# Side-chain replacements in a minibinder against a helix-turn-helix protein

The target was the helix-turn-helix type 11 domain protein from Methanococcus voltae.

Target sequence: MLNKLDIHKKRELEFWTFLEKAFEINLKLDLGHFKILCVFLDINDFYEDMSRKGMSNTEIIEILRNKGILSKNSEYISGEYLKNYIERDSRVAVHNRINDLKKLGFGITTKPGPLGGYKLYEFPSWFFQ

Starting binder sequence: SFSFAGVDFSQEQLDLIQDNKDEFKEFQASFEEYLEEEGDGNPSDPELSKELIEEFKEIVESK

Here is the predicted structure of the unmutated complex.
């Protein structure tokens, strides 16, 4: 359901725009913010690629679950996966960086609990320039 | 080091830019003006972005 994000060529411009938007709200970024965003972007690209090849959403979701990227029985990205990906000891570090991304205009749904996680449903309009 | 949108950078470079954001914005504008005078390049191009970051580091460290 992310096929309207076909702006692959404009990602290079997004790095500096991302920093500029953070500057505007005095938000300090670290590699954790960029790594979390990369996971969302990579999953979006994976959905687009596999959908283009005719794979159903159900098949795509199972692949991501088998990789440990999505929580079991969930379409949400695992907080444990993100914690390990940004190489931190605490899921609070993930949660705080997710909240920072929300301040920048990313639409992210948070599901609490041990099977919970994060789901990106909207990019800011400035992200696709 | 890390790569985002084709741009390579380290945590230290990211910190340097953010800790000197006003100076960085002025330098970035000068760098873009230089590119326009050369008739060359999108400043968001990964190779030019890398040059921008590396040159900014030298400027800050020379202070």
């Amino acid at each position: 359901m992310l096929n309207k994000l076909d702006i692959h060529k404009k990602r290079e411009l997004e790095f500096w725009t991302f920093l500029e938007k953070a500057f505007e709200i005095n938000l300090k970024l670290d590699l954790g913010h960029f790594k979390i965003l990369c996971v969302f972007l990579d999953i979006n690209d994976f959905y687009e690629d596999m959908s283009r090849k005719g794979m159903s959403n159900t098949e795509i979701i199972e692949i991501l679950r088998n990789k440990g990227i999505l929580s079991k029985n969930s379409e949400y990205i695992s907080g444990e996966y993100l914690k390990n990906y940004i190489e931190r000891d605490s899921r609070v570090a993930v949660h705080n960086r997710i909240n920072d991304l929300k301040k920048l205009g990313f639409g992210i749904t948070t599901k609490p609990g041990p099977l919970g996680g994060y789901k990106l449903y909207e990019f800011p309009s400035w992200f696709f320039q | 080091s890390f790569s985002f949108a084709g741009v390579d950078f380290s945590q230290e470079q990211l910190d340097l830019i953010q800790d000197n954001k006003d100076e960085f914005k002025e330098f970035q504008a000068s760098f873009e003006e230089y590119l326009e005078e050369e008739g060359d390049g999108n400043p968001s191009d990964p190779e030019l972005s890398k040059e921008l970051i590396e040159e900014f580091k030298e400027i800050v460290e020379s202070k």

Nothing here was measured experimentally; both the structures and the effects on binding are computational predictions.

1. Swapping in A5P and E38R was predicted to leave the binder far weaker than its parent, the starting design. Binder A5, in a loop, had only grazed target F15, and E38, in helix 2, had no lasting contact. The mutant could not be placed reliably on the target. Proline may have distorted the loop, but its effect could not be separated from the charge reversal.

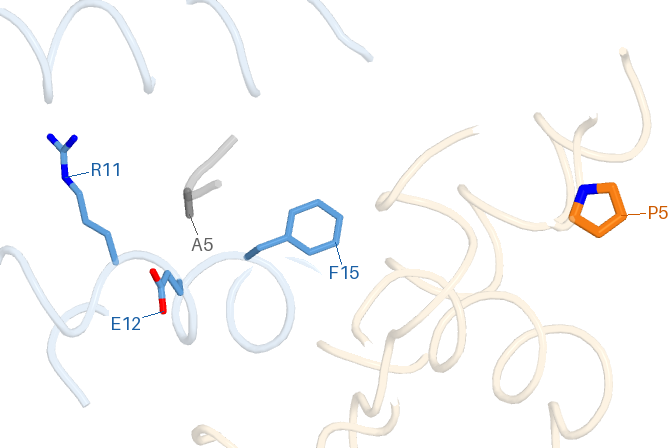
A5P overlaid on the parent's pose near target R11, E12 and F15, with the old side chain gray, the new one orange and target residues blue. In every panel, a dashed line is a polar contact in that particular model; the description keeps to bonds found in a majority of the models.

2. The complex with the F2D, F24V and S44H mutant was modelled as far less tight than the parent's, with no dependable binding geometry. Binder F2, on strand 1, had lain against target L31, F34, K35 and C38, while F24 met target W16 and S44 brushed it. A carboxylate is costly to bury in such a greasy patch, making F2D a plausible culprit.

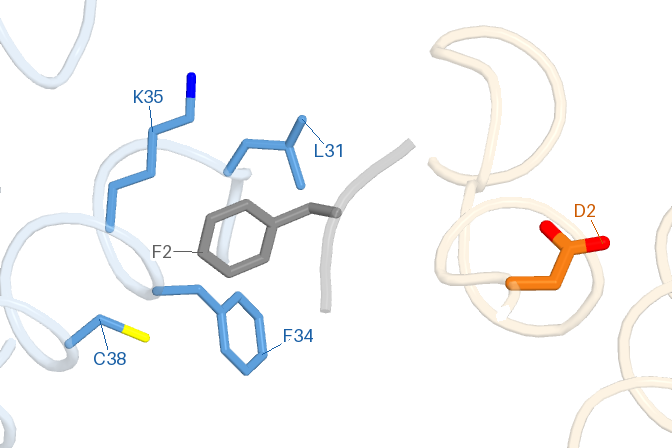
F2D overlaid on the parent's pose beside target L31, F34, K35 and C38.

3. With F2V, F9E and L52V, binding was expected to fall steeply, and no convincing arrangement emerged. Binder F9, on strand 2, had covered target F15, L31 and F34, sharing the last two with F2; L52, in helix 3, had leaned on target W16. Shrinking two hydrophobic side chains and charging a third probably removed too much nonpolar surface.

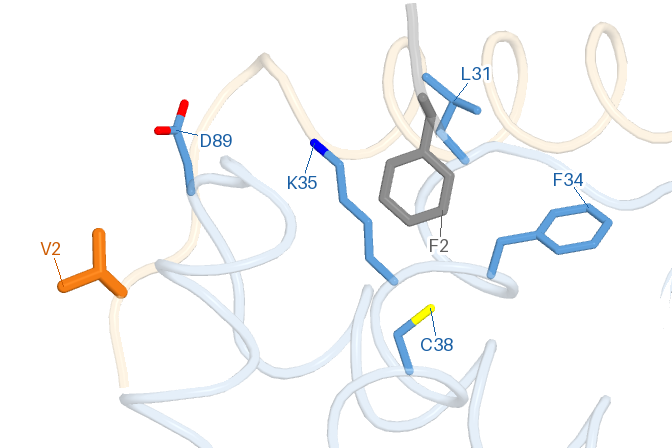
F2V overlaid on the parent's pose near target L31, F34, K35 and C38.

4. Introducing F4M and L14N gave a far weaker predicted binder whose position was uncertain. Binder F4 had nestled among target F15, F34, L37, C38 and L41, and L14, in helix 1, against target L19, D30 and F34. Flexible methionine and polar asparagine were presumably poor substitutes on this largely hydrophobic surface, though neither was tested alone.

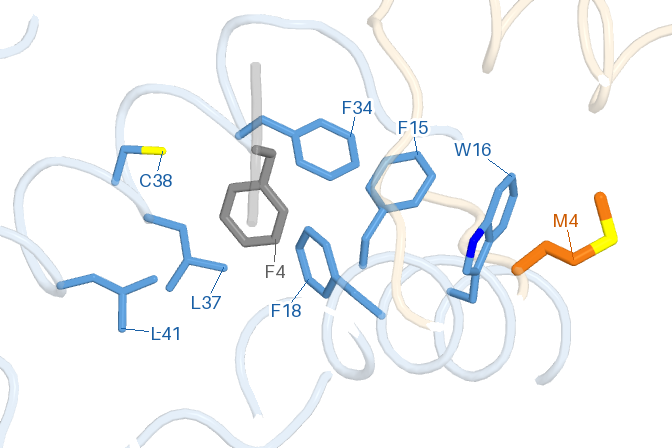
F4M overlaid on the parent's pose among target F15, F34, L37, C38 and L41.

5. The Q18W and Q28K mutant was computed to bind more tightly, and became the parent. Binder Q18, in helix 1, had hydrogen-bonded to the backbone of target L29; tryptophan gave that up and spread across target F23, N26, L27 and K28. In helix 2, the new lysine rested on target W16, which glutamine had only skimmed. Target K28 switched its salt bridge from binder D19 to D15, binder I17 and S44 reached target F23 and E12 respectively, and binder K21 lost its hydrogen bond to target N26. Broader packing seemingly outweighed the lost bonds.

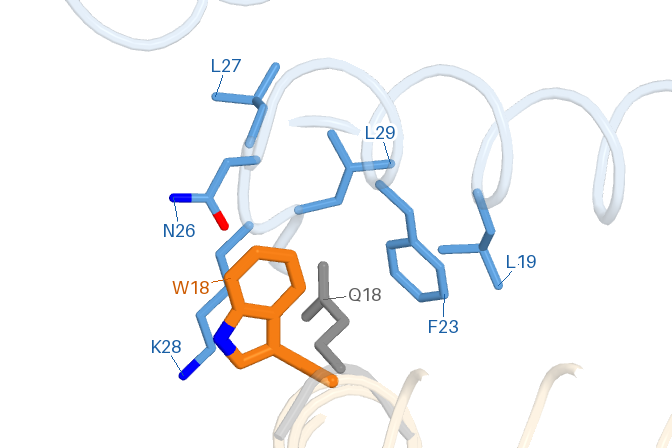
Q18W beside target F23, N26, L27, K28 and L29.

6. With F9M, Q11F and W18Q, predicted binding decreased. Methionine at position 9 touched target F15 and W16 but let go of L31 and F34. Phenylalanine at position 11 still met target L31 but could not supply glutamine's hydrogen bond to its backbone. Binder Q18 regained its bond to target L29, while binder F2 and F4 both lost target C38, suggesting that the strands had loosened.

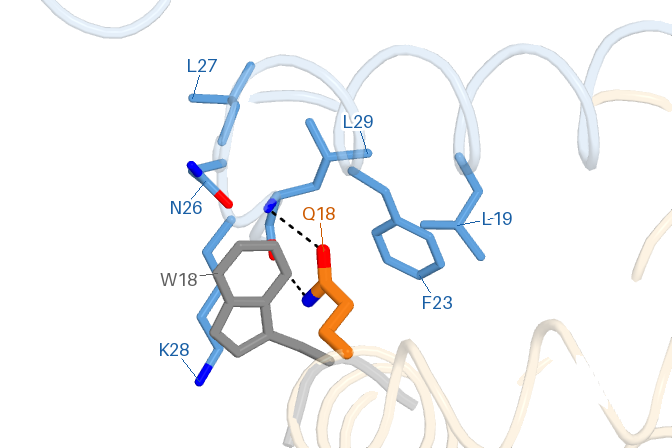
W18Q with target L19, F23, K28 and L29.

7. Swapping in S1M, W18Q and P43L left predicted affinity about level, and the parent was retained. Binder position 1 stayed free of steady contact, and L43 only grazed target E12 and W16. Q18 recovered its bond to the target L29 backbone, and the surrounding contact changes of mutant 5 reversed. Glutamine's hydrogen bond and tryptophan's packing may therefore have been comparable solutions, so the earlier gain could not simply be credited to tryptophan.

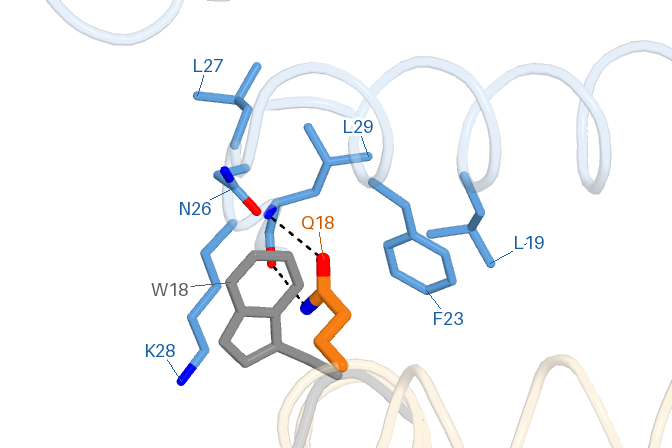
W18Q next to target F23 and N26 through L29.

8. The complex with the G6K, L14I and P46N mutant was predicted to be far less tight, with no reliable placement. Binder G6 had skimmed target H8 and E12, L14 had contacted target D30 and F34, and P46 had rested on target E12. Losing a flexible loop glycine, branching the side chain differently at position 14 or removing helix 3's proline could each have disturbed the fit.

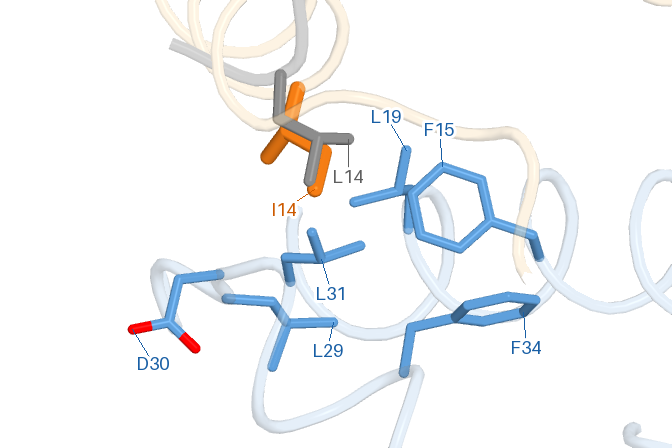
L14I among target F15, L19, D30, L31 and F34.

9. Once Q11V, I17V and N42D were introduced, expected binding dropped sharply and the binder found no well-defined seat. Valine could not reproduce the hydrogen bond from binder Q11 to the target L31 backbone, and offered target F23 less surface than I17 had. Binder N42 had hardly reached target K9, so the two valines, also poor helix formers, seemed the likelier causes.

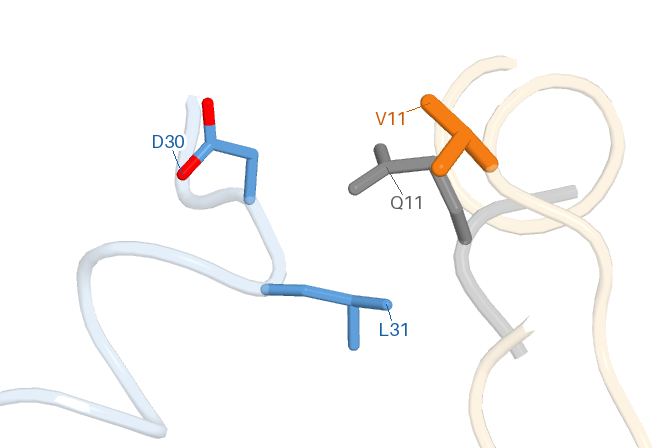
Q11V overlaid on the parent's pose beside target D30 and L31.

10. Swapping in A5G, P43L and E51M produced a stronger predicted binder, which became the parent. Binder A5 had touched target R11 and made a backbone-to-backbone hydrogen bond with target E12; glycine bonded to the R11 backbone instead, perhaps helped by its conformational freedom. Binder L43 now settled on target W16, while M51 made no steady contact. Binder I53 gained target F15, and S44 lost target E12. P43L had brought no evident gain in mutant 7, so any benefit from it may have depended on context.

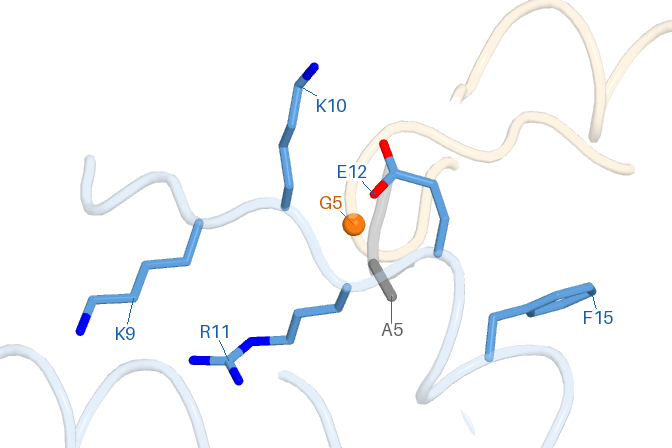
A5G alongside target K9, K10, R11, E12 and F15.

11. The E38T and L48V mutant was modelled to bind far less tightly than the new parent. Neither position held the target before or after, so direct contacts did not explain the loss. Two β-branched residues may have unsettled helices 2 and 3. Binder G5 lost its bond to target R11, although contacts formed elsewhere.

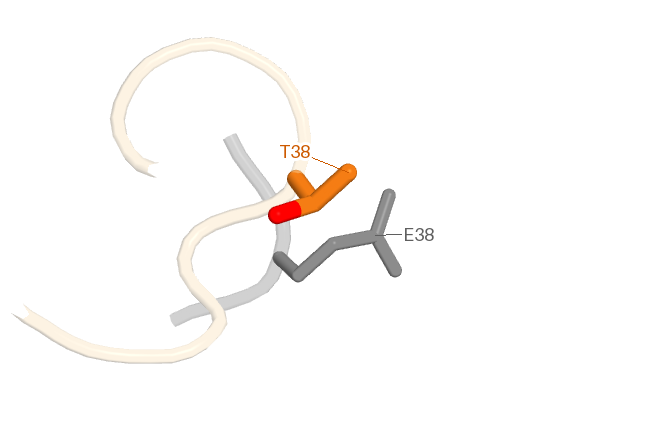
E38T, with no target residue near enough to draw.

12. With E38T and K50Q, binding was expected to decrease. Again neither site engaged the target, yet binder G5 lost its bond to target R11 and V7 left target E12. The shared threonine might have acted indirectly through helix 2, but the contacts gave no clear cause.

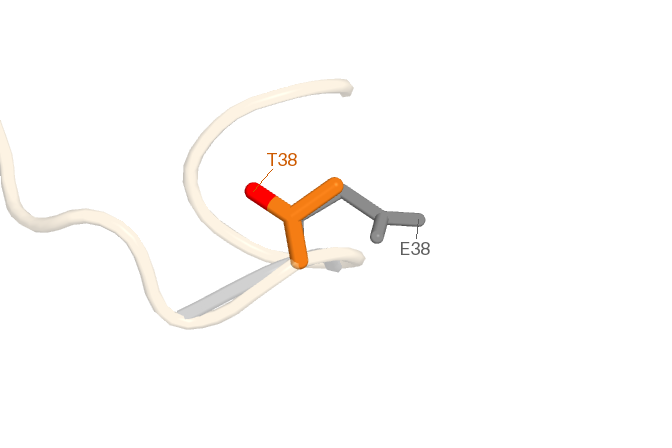
E38T in the binder, with no target residue in range.

13. Introducing Q11L and K28R was predicted to leave the binder far weaker. Leucine stayed against target L31 but lost the hydrogen bond to its backbone. Arginine stayed on target W16 but, despite keeping the charge, lacked the salt bridge that binder K28 made with target E20 in this parent. Binder G5 also lost its bond to target R11. Packing alone apparently could not replace these polar links.

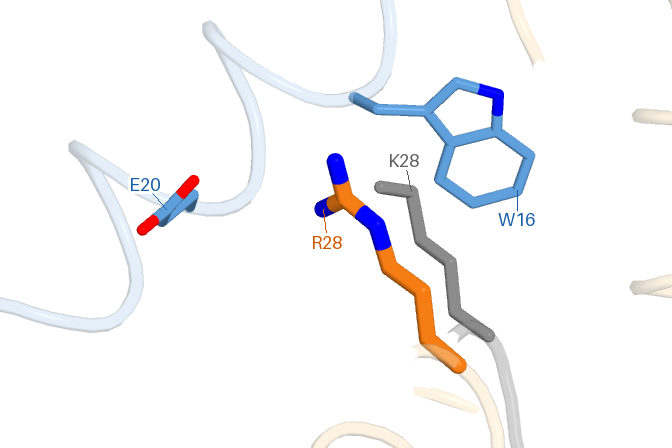
Binder K28R beside target W16 and E20.

14. The complex with the D8T, E38R and S49A mutant was computed to be far less tight. Binder S49, in helix 3, had both touched and hydrogen-bonded to target W16; alanine kept only the touch, and binder I53 lost target F15. The missing hydroxyl was a plausible cause, although positions 8 and 38, both without steady target contact, could have contributed indirectly.

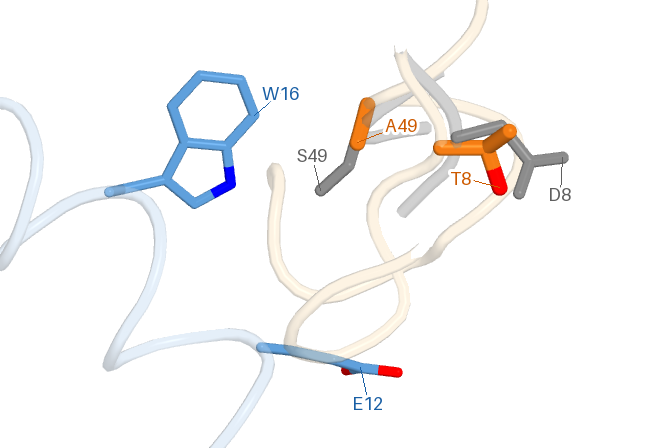
S49A and D8T, with target E12 and W16.

15. With S44N and I53V, predicted binding fell far below the parent's. Asparagine preserved the loop's contact with target L13, whereas valine kept target W16 but no longer reached F15. Binder V7 also lost target F15, and G5 its bond to target R11. Isoleucine's extra carbon may have helped helix 3 span both aromatic rings.

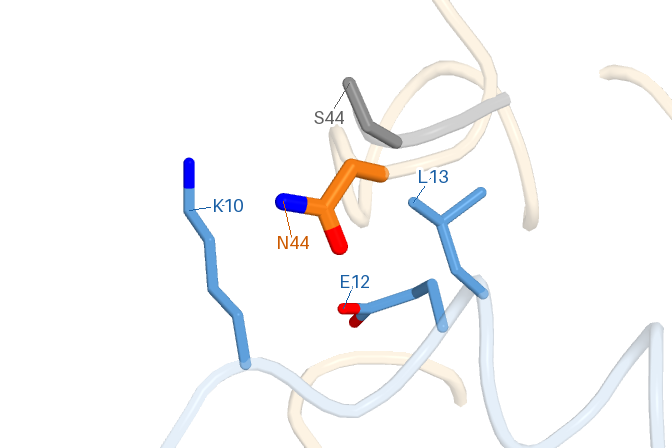
S44N near target K10, E12 and L13.

16. Swapping in G6N and I17S gave a far weaker binder in the prediction, and shifted it on the target. Binder position 6 moved from the edge of target E12 to graze target C38, D42 and Y85. S17 still met target F23, with less nonpolar surface to offer. Binder F2 lost target L31 and G5 its bond to target R11, and new contacts from binder L14 and F24 apparently did not compensate.

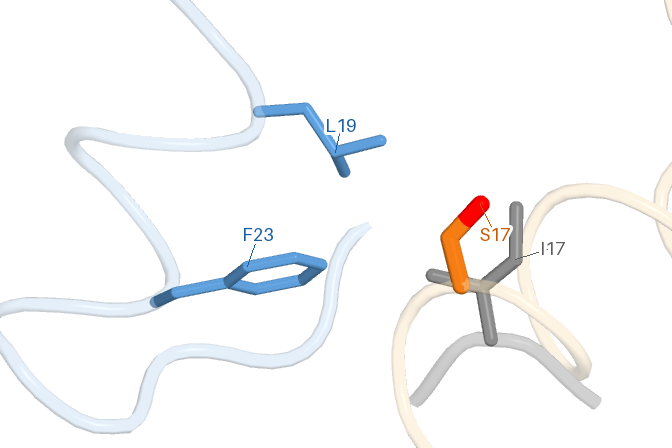
I17S beside target L19 and F23.

17. The G5Y and S49V mutant was predicted to bind less tightly. Tyrosine traded the backbone bond with target R11 for packing against target R11, C38 and L41, plus hydrogen bonds to target D42 and the C38 backbone. Valine, however, lost both of serine's interactions with target W16 and merely brushed F15. The losses seemingly outweighed tyrosine's new contacts, whose own value remained unresolved.

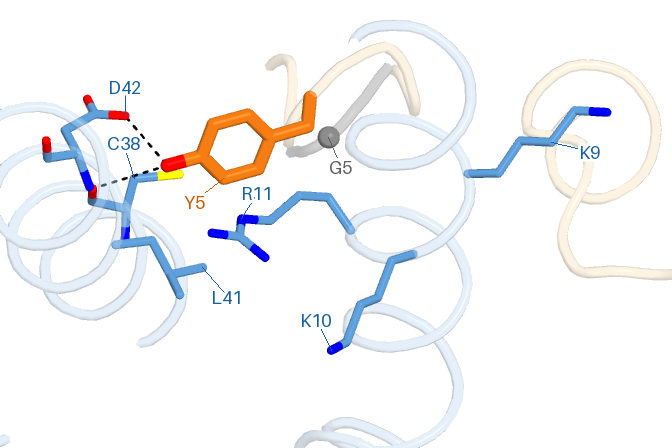
G5Y among target R11, C38, L41 and D42.

The best design was mutant 10, carrying A5G, Q18W, Q28K, P43L and E51M. It was predicted to bind far better than the starting design, with moderate confidence in the modelled interface.

Final sequence: SFSFGGVDFSQEQLDLIWDNKDEFKEFKASFEEYLEEEGDGNLSDPELSKMLIEEFKEIVESK

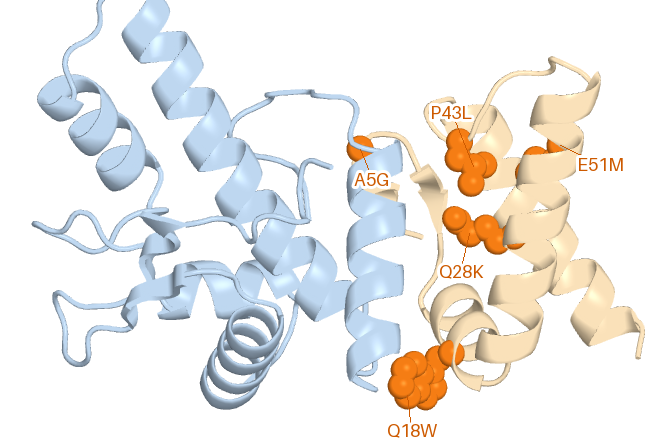
The final complex, with the target pale blue, the binder pale orange and side chains that differ from the start as orange spheres.

The predictions favored a binder that covered the target's hydrophobic patch around F15, L31 and F34 with phenylalanines at positions 2, 4 and 9, supported by leucine at 14. Target W16 was best surrounded by binder F24, K28, L43, L52 and I53, with a small hydrogen-bonding serine at 49. Target F23 suited isoleucine at binder position 17 and tryptophan at 18, where glutamine also appeared workable. The favored polar links ran from binder Q11 and G5 to the backbones of target L31 and R11, from binder K28 to target E20, and from binder D15 to target K28.

Because replacements always came in groups, the warnings remain inferences. The predictions argued against shrinking the hydrophobic anchors or making them polar, removing the hydrogen-bonding groups at binder positions 11 and 49, replacing G6, or adding valine or threonine to the helices. Even binder E38, which had no steady target contact, seemed best left alone, since every mutant that changed it fared worse.